# Designing a minibinder against an SRPBCC family protein

The target is an SRPBCC family protein from Nocardioides.

Target sequence: MPVVEVVLPVPPAAAFAYLADPRNRPAWQSSLRAVAEVVVPDGDPTAVGVTWTDVTAVPGVRPRLRTVVSEPGRRWAEVGELAGFSATLDLAFGPEPRGTRVVATFTVAGWGVGALLGRLAVVAVRSDLRRAGELMRTAGHE

Starting binder sequence: DEKEIYKENVKLMKEIIDIVRKRSPDKGDKLEKRFEYLEKNLKDFFPQLMETFILYFFKILSQ

A model of the two together, with the target as the first chain:
Amino acid sequence: MPVVEVVLPVPPAAAFAYLADPRNRPAWQSSLRAVAEVVVPDGDPTAVGVTWTDVTAVPGVRPRLRTVVSEPGRRWAEVGELAGFSATLDLAFGPEPRGTRVVATFTVAGWGVGALLGRLAVVAVRSDLRRAGELMRTAGHE
Amino acid sequence: DEKEIYKENVKLMKEIIDIVRKRSPDKGDKLEKRFEYLEKNLKDFFPQLMETFILYFFKILSQ
């Protein structure tokens, strides 16, 4: 399974709060123009059962996503489906002396090319997480 | 090393195109044209190139 590891310059609770909130996704995921139809059942935007639609840079590609794991400061995961494909992003958070180690596992099922798509996605996931880290750093210095 | 990562991902995208073409020549051709456009316009922004290619894969395969 493709695995991405990055170190973010904020504590695990802050990294989790930022990354697990779908409303922040357009700022750090370069392929997204917006998120839409965000449903937060219990007032916690990071909780299991939160759903949203990614409005991507490619017209007509609008996967619907759901948070399926939420352990504040430790673990977060989403599942998305589009056109017979299913994708999962799983984030594990661990403390580091100068921040948080995030281990991201991305999987895609469908059409027999999921392993290749997973390998291709590694570069994008790493870049997106690094951007998220920079955004969290600059927000903390305001 | 960045240049080598780019080359490896280009090979990967070409493999995906070939798999798609074997199942649907029309969809494979469409995906290849999108790859060529993305390479021409996003070669200096390869994480965006990779992710956008994946999105076009989903779009073309959903048609």

All structures and outcomes here come from computation, and none from measurement.

## 1. I5->E

Problem: The starting design is our current lead. What happens with I5->E, in the binder's first helix?

Solution: Predicted binding is about the same, and the mutation is not kept. I5 only grazes target V123, whereas E5 rests against it and forms a salt bridge with target R126. Binder V20 also gains contact with target W111. The new charge pair may only repay the cost of drawing both charges away from water.

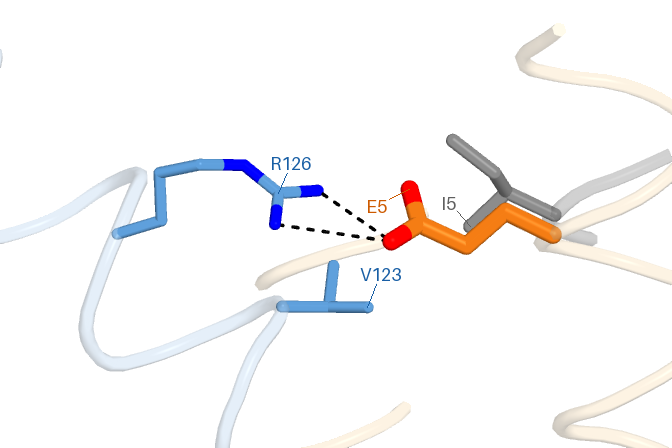
I5->E beside target V123 and R126, with the old side chain in gray, the new one in orange and target residues in blue. In every panel, a dashed line is a polar contact in that particular model; a bond that most other predictions lack is treated as absent in the text.

## 2. L61->R

Problem: How does the design respond to L61->R, near the end of its third helix?

Solution: This variant is a far poorer predicted binder, so it is dropped. L61 lies against target F85 and W111, but with R61 the binder cannot be placed reliably, leaving no new contacts to interpret. A long, charged side chain is plausibly a bad match for this aromatic patch.

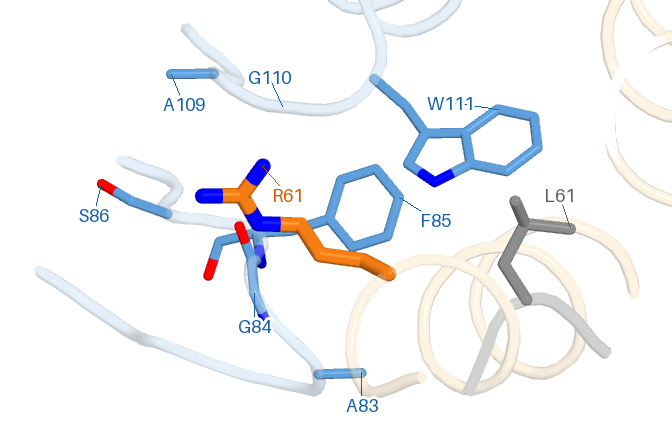
L61->R laid onto the earlier design's pose, near target A83, F85 and W111.

## 3. I16->V

Problem: I16->V removes one carbon from a side chain in the first helix. Does that matter?

Solution: The prediction hardly moves, and I16 stays. Isoleucine touches target L116 and L117, while valine keeps only L116. Elsewhere, binder V20 picks up target W111. The reach to L117 appears to be either dispensable or compensated.

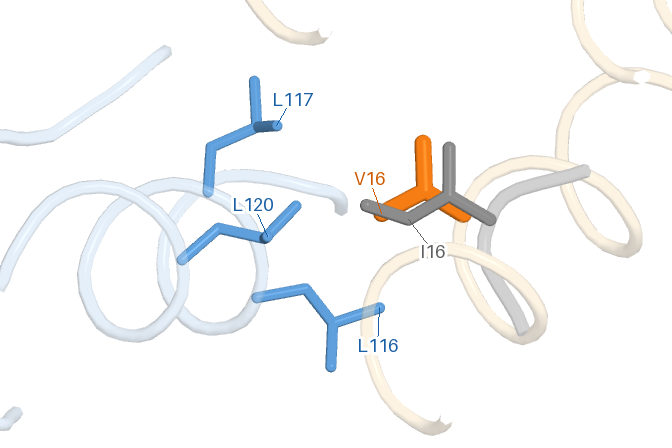
I16->V with target L116, L117 and L120.

## 4. I19->L

Problem: What comes of moving a side-chain branch with I19->L, one turn further along?

Solution: The variant comes out level with the current lead in the prediction and is set aside. Position 19 trades target V113 for W111, and binder I16 takes up the contact with V113. The nonpolar contacts seem to be rearranged with little net gain.

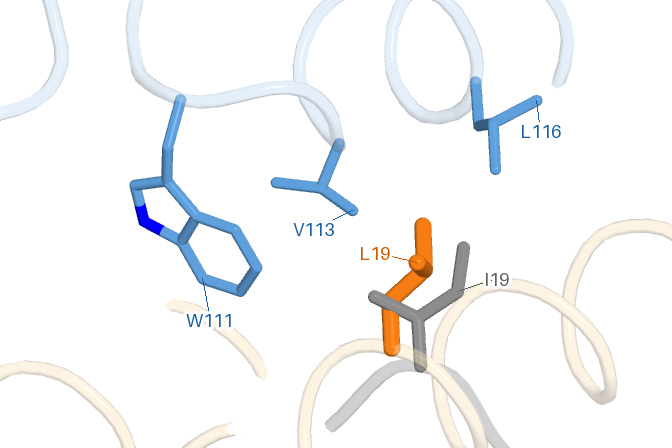
I19->L with target W111, V113 and L116.

## 5. F58->D

Problem: F58->D replaces an aromatic ring in the third helix with a short acid. What would you expect?

Solution: It comes out behind in the prediction, and F58 remains. The ring sits against target strand residues L82 and F85. Aspartate still touches both, adds target A83, and forms hydrogen bonds to the backbone of A83 and G84. Those bonds probably cannot make up for losing the ring and placing a charge on a hydrophobic surface.

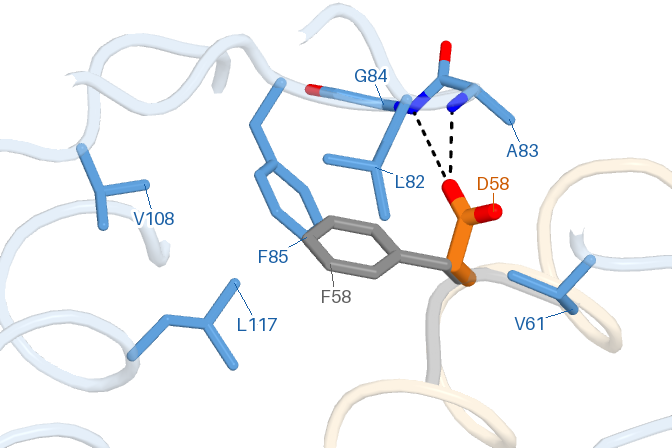
F58->D among target residues including L82, A83, G84 and F85.

## 6. L61->I

Problem: How does L61->I, near the end of the third helix, compare with the current lead?

Solution: It is a better predicted binder and becomes the current lead. Both side chains meet target F85 and W111, so the contacts alone do not explain the gain. Isoleucine keeps the hydrophobic character that arginine gave up, and its different branching may fit the two rings more closely.

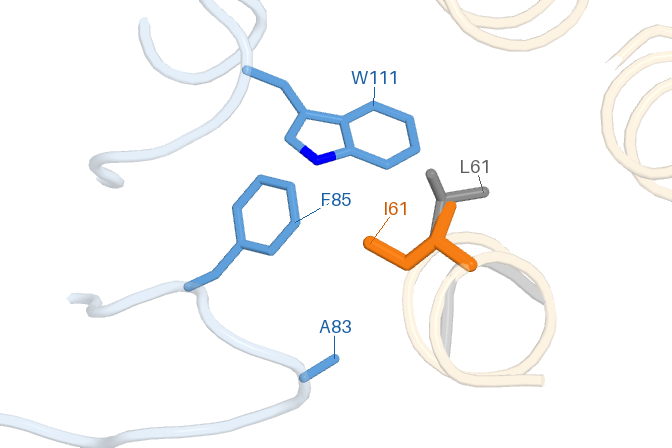
L61->I with target A83, F85 and W111.

## 7. I16->V

Problem: With I61 now in place, what does I16->V do in the first helix?

Solution: Expected binding is again essentially unchanged, and I16 is retained. Valine holds on to target L116 and loses L117, this time with no gain elsewhere. That suggests the contact between binder position 16 and target L117 contributes little.

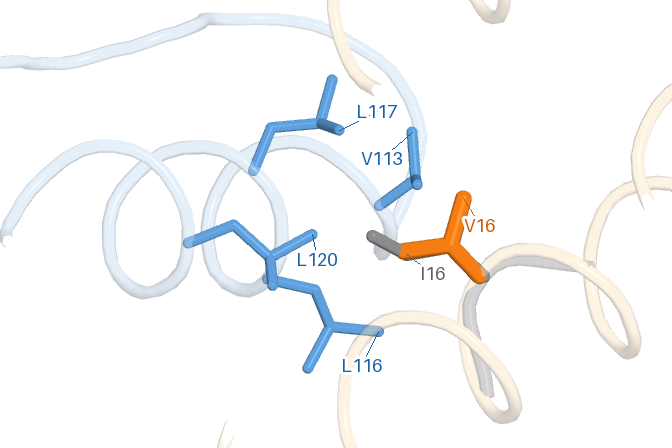
I16->V with target V113, L116, L117 and L120.

## 8. L55->E

Problem: What is the effect of L55->E, which puts an acid in the middle of the third helix?

Solution: The variant is expected to be a weaker binder and is discarded. L55 lies against target T56 and V58. Glutamate keeps both, reaches target V61 and forms a hydrogen bond to target S31. As at position 58, partly burying a carboxylate beside nonpolar groups may cost more than the added contacts return.

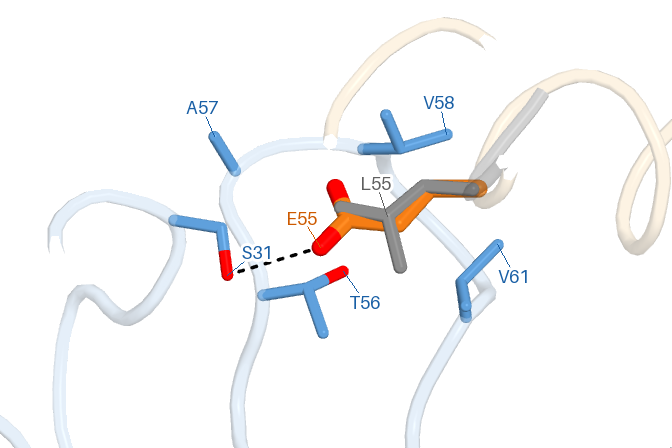
L55->E with target S31, T56, A57, V58 and V61.

## 9. K3->E

Problem: K3->E reverses a charge at the start of the first helix. How does the variant fare?

Solution: It is neither a better nor a poorer predicted binder, so K3 stays. Neither side chain makes lasting contact with the target, which probably explains why the sign of the charge matters so little.

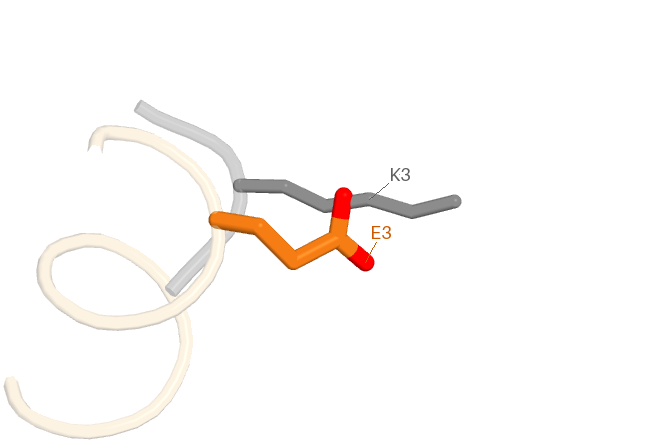
K3->E, with no target residue near enough to be drawn.

## 10. P47->N

Problem: What follows from P47->N, early in the third helix?

Solution: The prediction puts it behind the current lead, which keeps P47. Proline rests on target V123 and S127, while asparagine makes a hydrogen bond to S127 instead. Binder M50 gains target V123, but binder F46 loses it, binder L12 loses target L120, and binder E51 loses its hydrogen bond to target S31. Such scattered changes suggest that the rigid proline helps set how the binder sits.

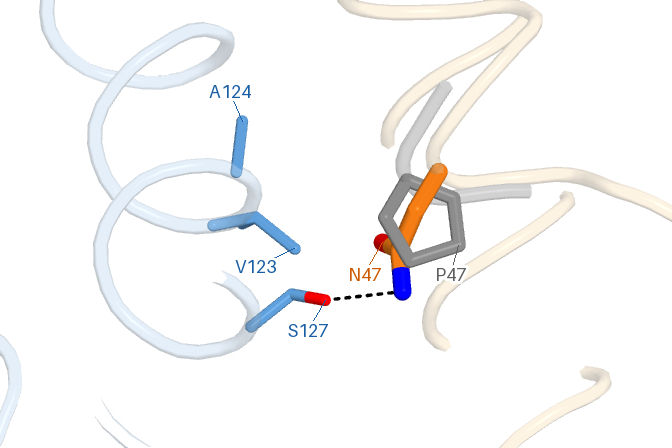
P47->N with target V123, A124 and S127.

## 11. M50->A

Problem: M50->A cuts a long side chain in the third helix down to a methyl group. What is the result?

Solution: This variant comes out ahead in the prediction, and A50 joins I61 in the current lead. Methionine and alanine both touch target L120, so no new partner accounts for the difference. Perhaps alanine leaves more room for L120, avoids immobilizing a flexible side chain, or steadies the helix.

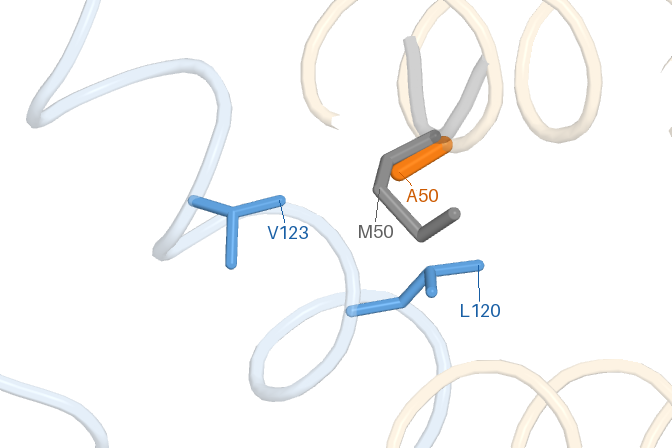
M50->A with target L120 and V123.

## 12. E15->Q

Problem: Does removing a charge from the first helix with E15->Q change anything?

Solution: Modelled binding stays much as it was, and the mutation is left out. Glutamate and glutamine alike only brush target L116. The position seems too peripheral for the choice of acid or amide to count.

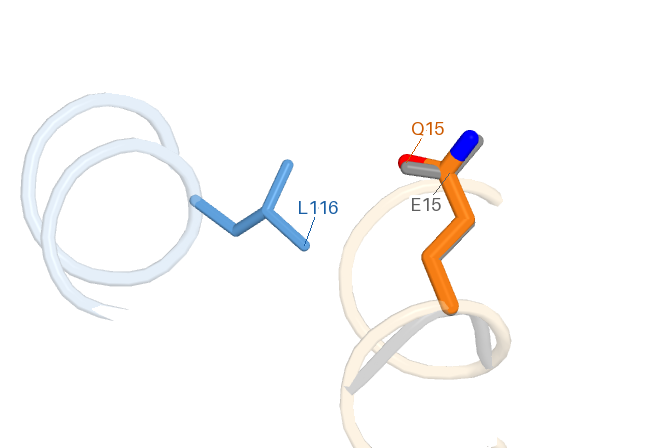
E15->Q beside target L116.

## 13. F53->M

Problem: F53->M exchanges a ring in the third helix for a flexible nonpolar chain. How does it compare?

Solution: The result is a poorer predicted binder, so F53 is kept. Phenylalanine leans on target L120, whereas methionine finds no stable partner on the target. Binder L12 and M13 also lose L120, and binder I54 lets go of target L117. Position 53 may help support its neighbors, a job that flexible methionine could do less well.

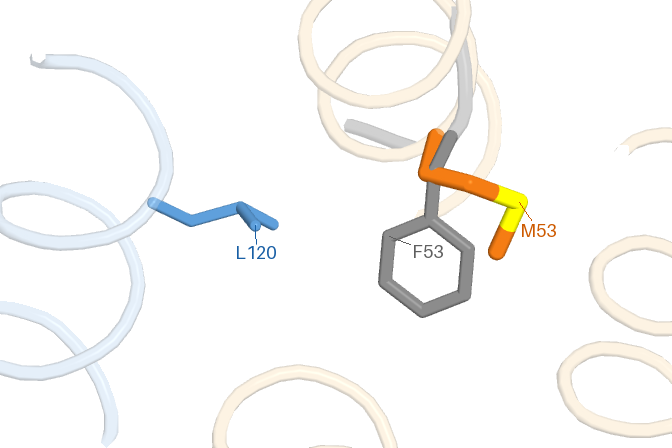
F53->M beside target L120.

## 14. L12->Y

Problem: What happens when L12->Y brings a large ring into the first helix?

Solution: The two designs are about even in the prediction, and the current lead stands. Leucine contacts target R119 and L120, and tyrosine contacts L116 and R119. Binder E15 also settles against L116. Contact seems to shift along the target helix without improving overall.

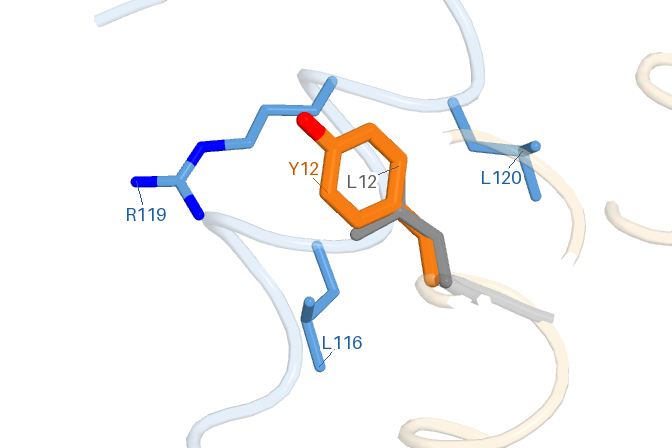
L12->Y with target L116, R119 and L120.

## 15. F46->L

Problem: F46->L swaps a ring for a smaller, branched side chain early in the third helix. Where does that leave the design?

Solution: It is expected to be a stronger binder, and L46 is carried forward with A50 and I61. Both residues touch target V123, so the contacts offer no clear reason. Leucine may simply fit against the small valine more comfortably than a flat ring does.

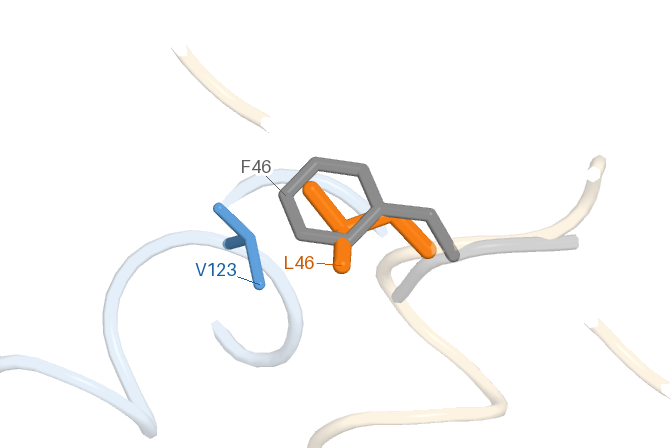
F46->L beside target V123.

## 16. K59->I

Problem: K59->I makes a charged position late in the third helix hydrophobic. What is your guess?

Solution: The variant falls far behind in the prediction, and K59 stays. Lysine lies along V58 and V61 in a target loop and forms a hydrogen bond to the backbone of target P59. Isoleucine touches target V58, G60 and V61, and binder L55 gains V61, but the hydrogen bond is gone. Lysine probably suits this loop because it offers both a nonpolar stem for the valines and an amino group for the backbone carbonyl.

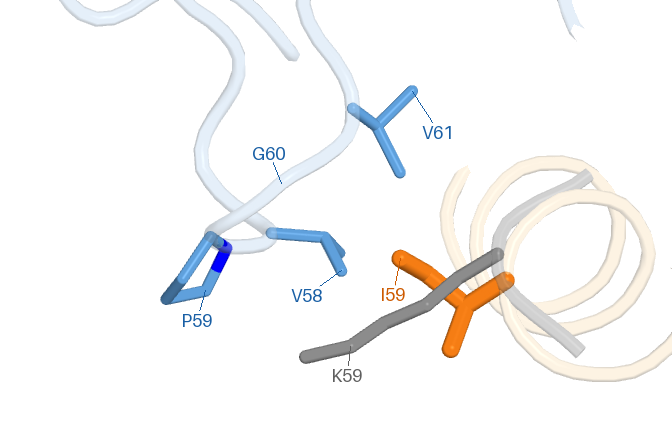
K59->I with target V58, P59, G60 and V61.

## 17. F53->L

Problem: How does a branched side chain do in the middle of the third helix, with F53->L?

Solution: Predicted binding is similar, and the current lead keeps F53. Leucine only skims target L120, which phenylalanine contacts fully, but binder I16 gains L120 and binder I19 gains target W111. The ring therefore appears not to be essential. Unlike methionine, which was tried before L46 came in, leucine preserves the surrounding contacts, and that may be why it is tolerated.

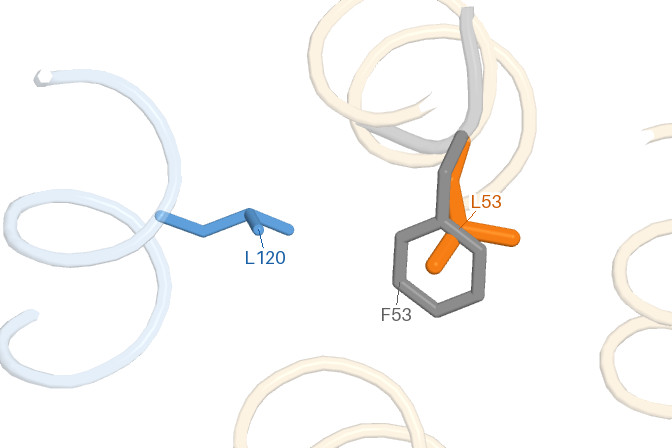
F53->L beside target L120.

## The final design and what the target wants

The best design combines L61->I, M50->A and F46->L. It is a far better predicted binder than the starting design, and its interface is modelled with confidence.

Final binder sequence: DEKEIYKENVKLMKEIIDIVRKRSPDKGDKLEKRFEYLEKNLKDFLPQLAETFILYFFKIISQ

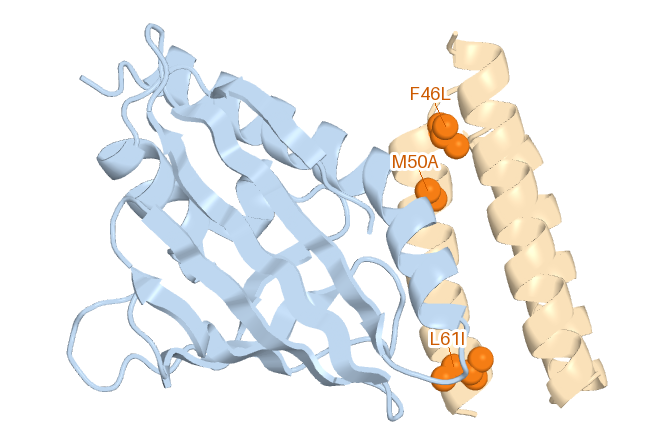
The whole final complex, with the target in pale blue, the binder in pale orange and the mutated side chains L46, A50 and I61 as orange spheres.

The predictions favor a largely hydrophobic face on the binder's third helix, supported by the first. Binder N9, L12, M13, A50, F53 and I54 surround target L120. Here, small alanine is preferred to methionine at position 50, and position 53 accepts phenylalanine or leucine but does worse with methionine. Further along the target helix, leucine is favored over phenylalanine at binder position 46, and proline over asparagine at 47.

At the target patch formed by L82, F85 and W111, the predictions favor nonpolar partners: phenylalanine at binder position 58 and isoleucine at 61, alongside F57, which was never varied. The target loop from V58 to V61 is best served by binder L55 and by K59 with its backbone hydrogen bond. Binder E51, also never varied, supplies hydrogen bonds to target S30 and S31.

The mutations to avoid are acids at binder positions 55 and 58 and, above all, arginine at 61 and isoleucine at 59. Those tried in the first helix make little difference. Extra contacts alone are a poor guide against this target, since every gain in predicted binding comes from adjusting the size or shape of a nonpolar side chain already at the interface.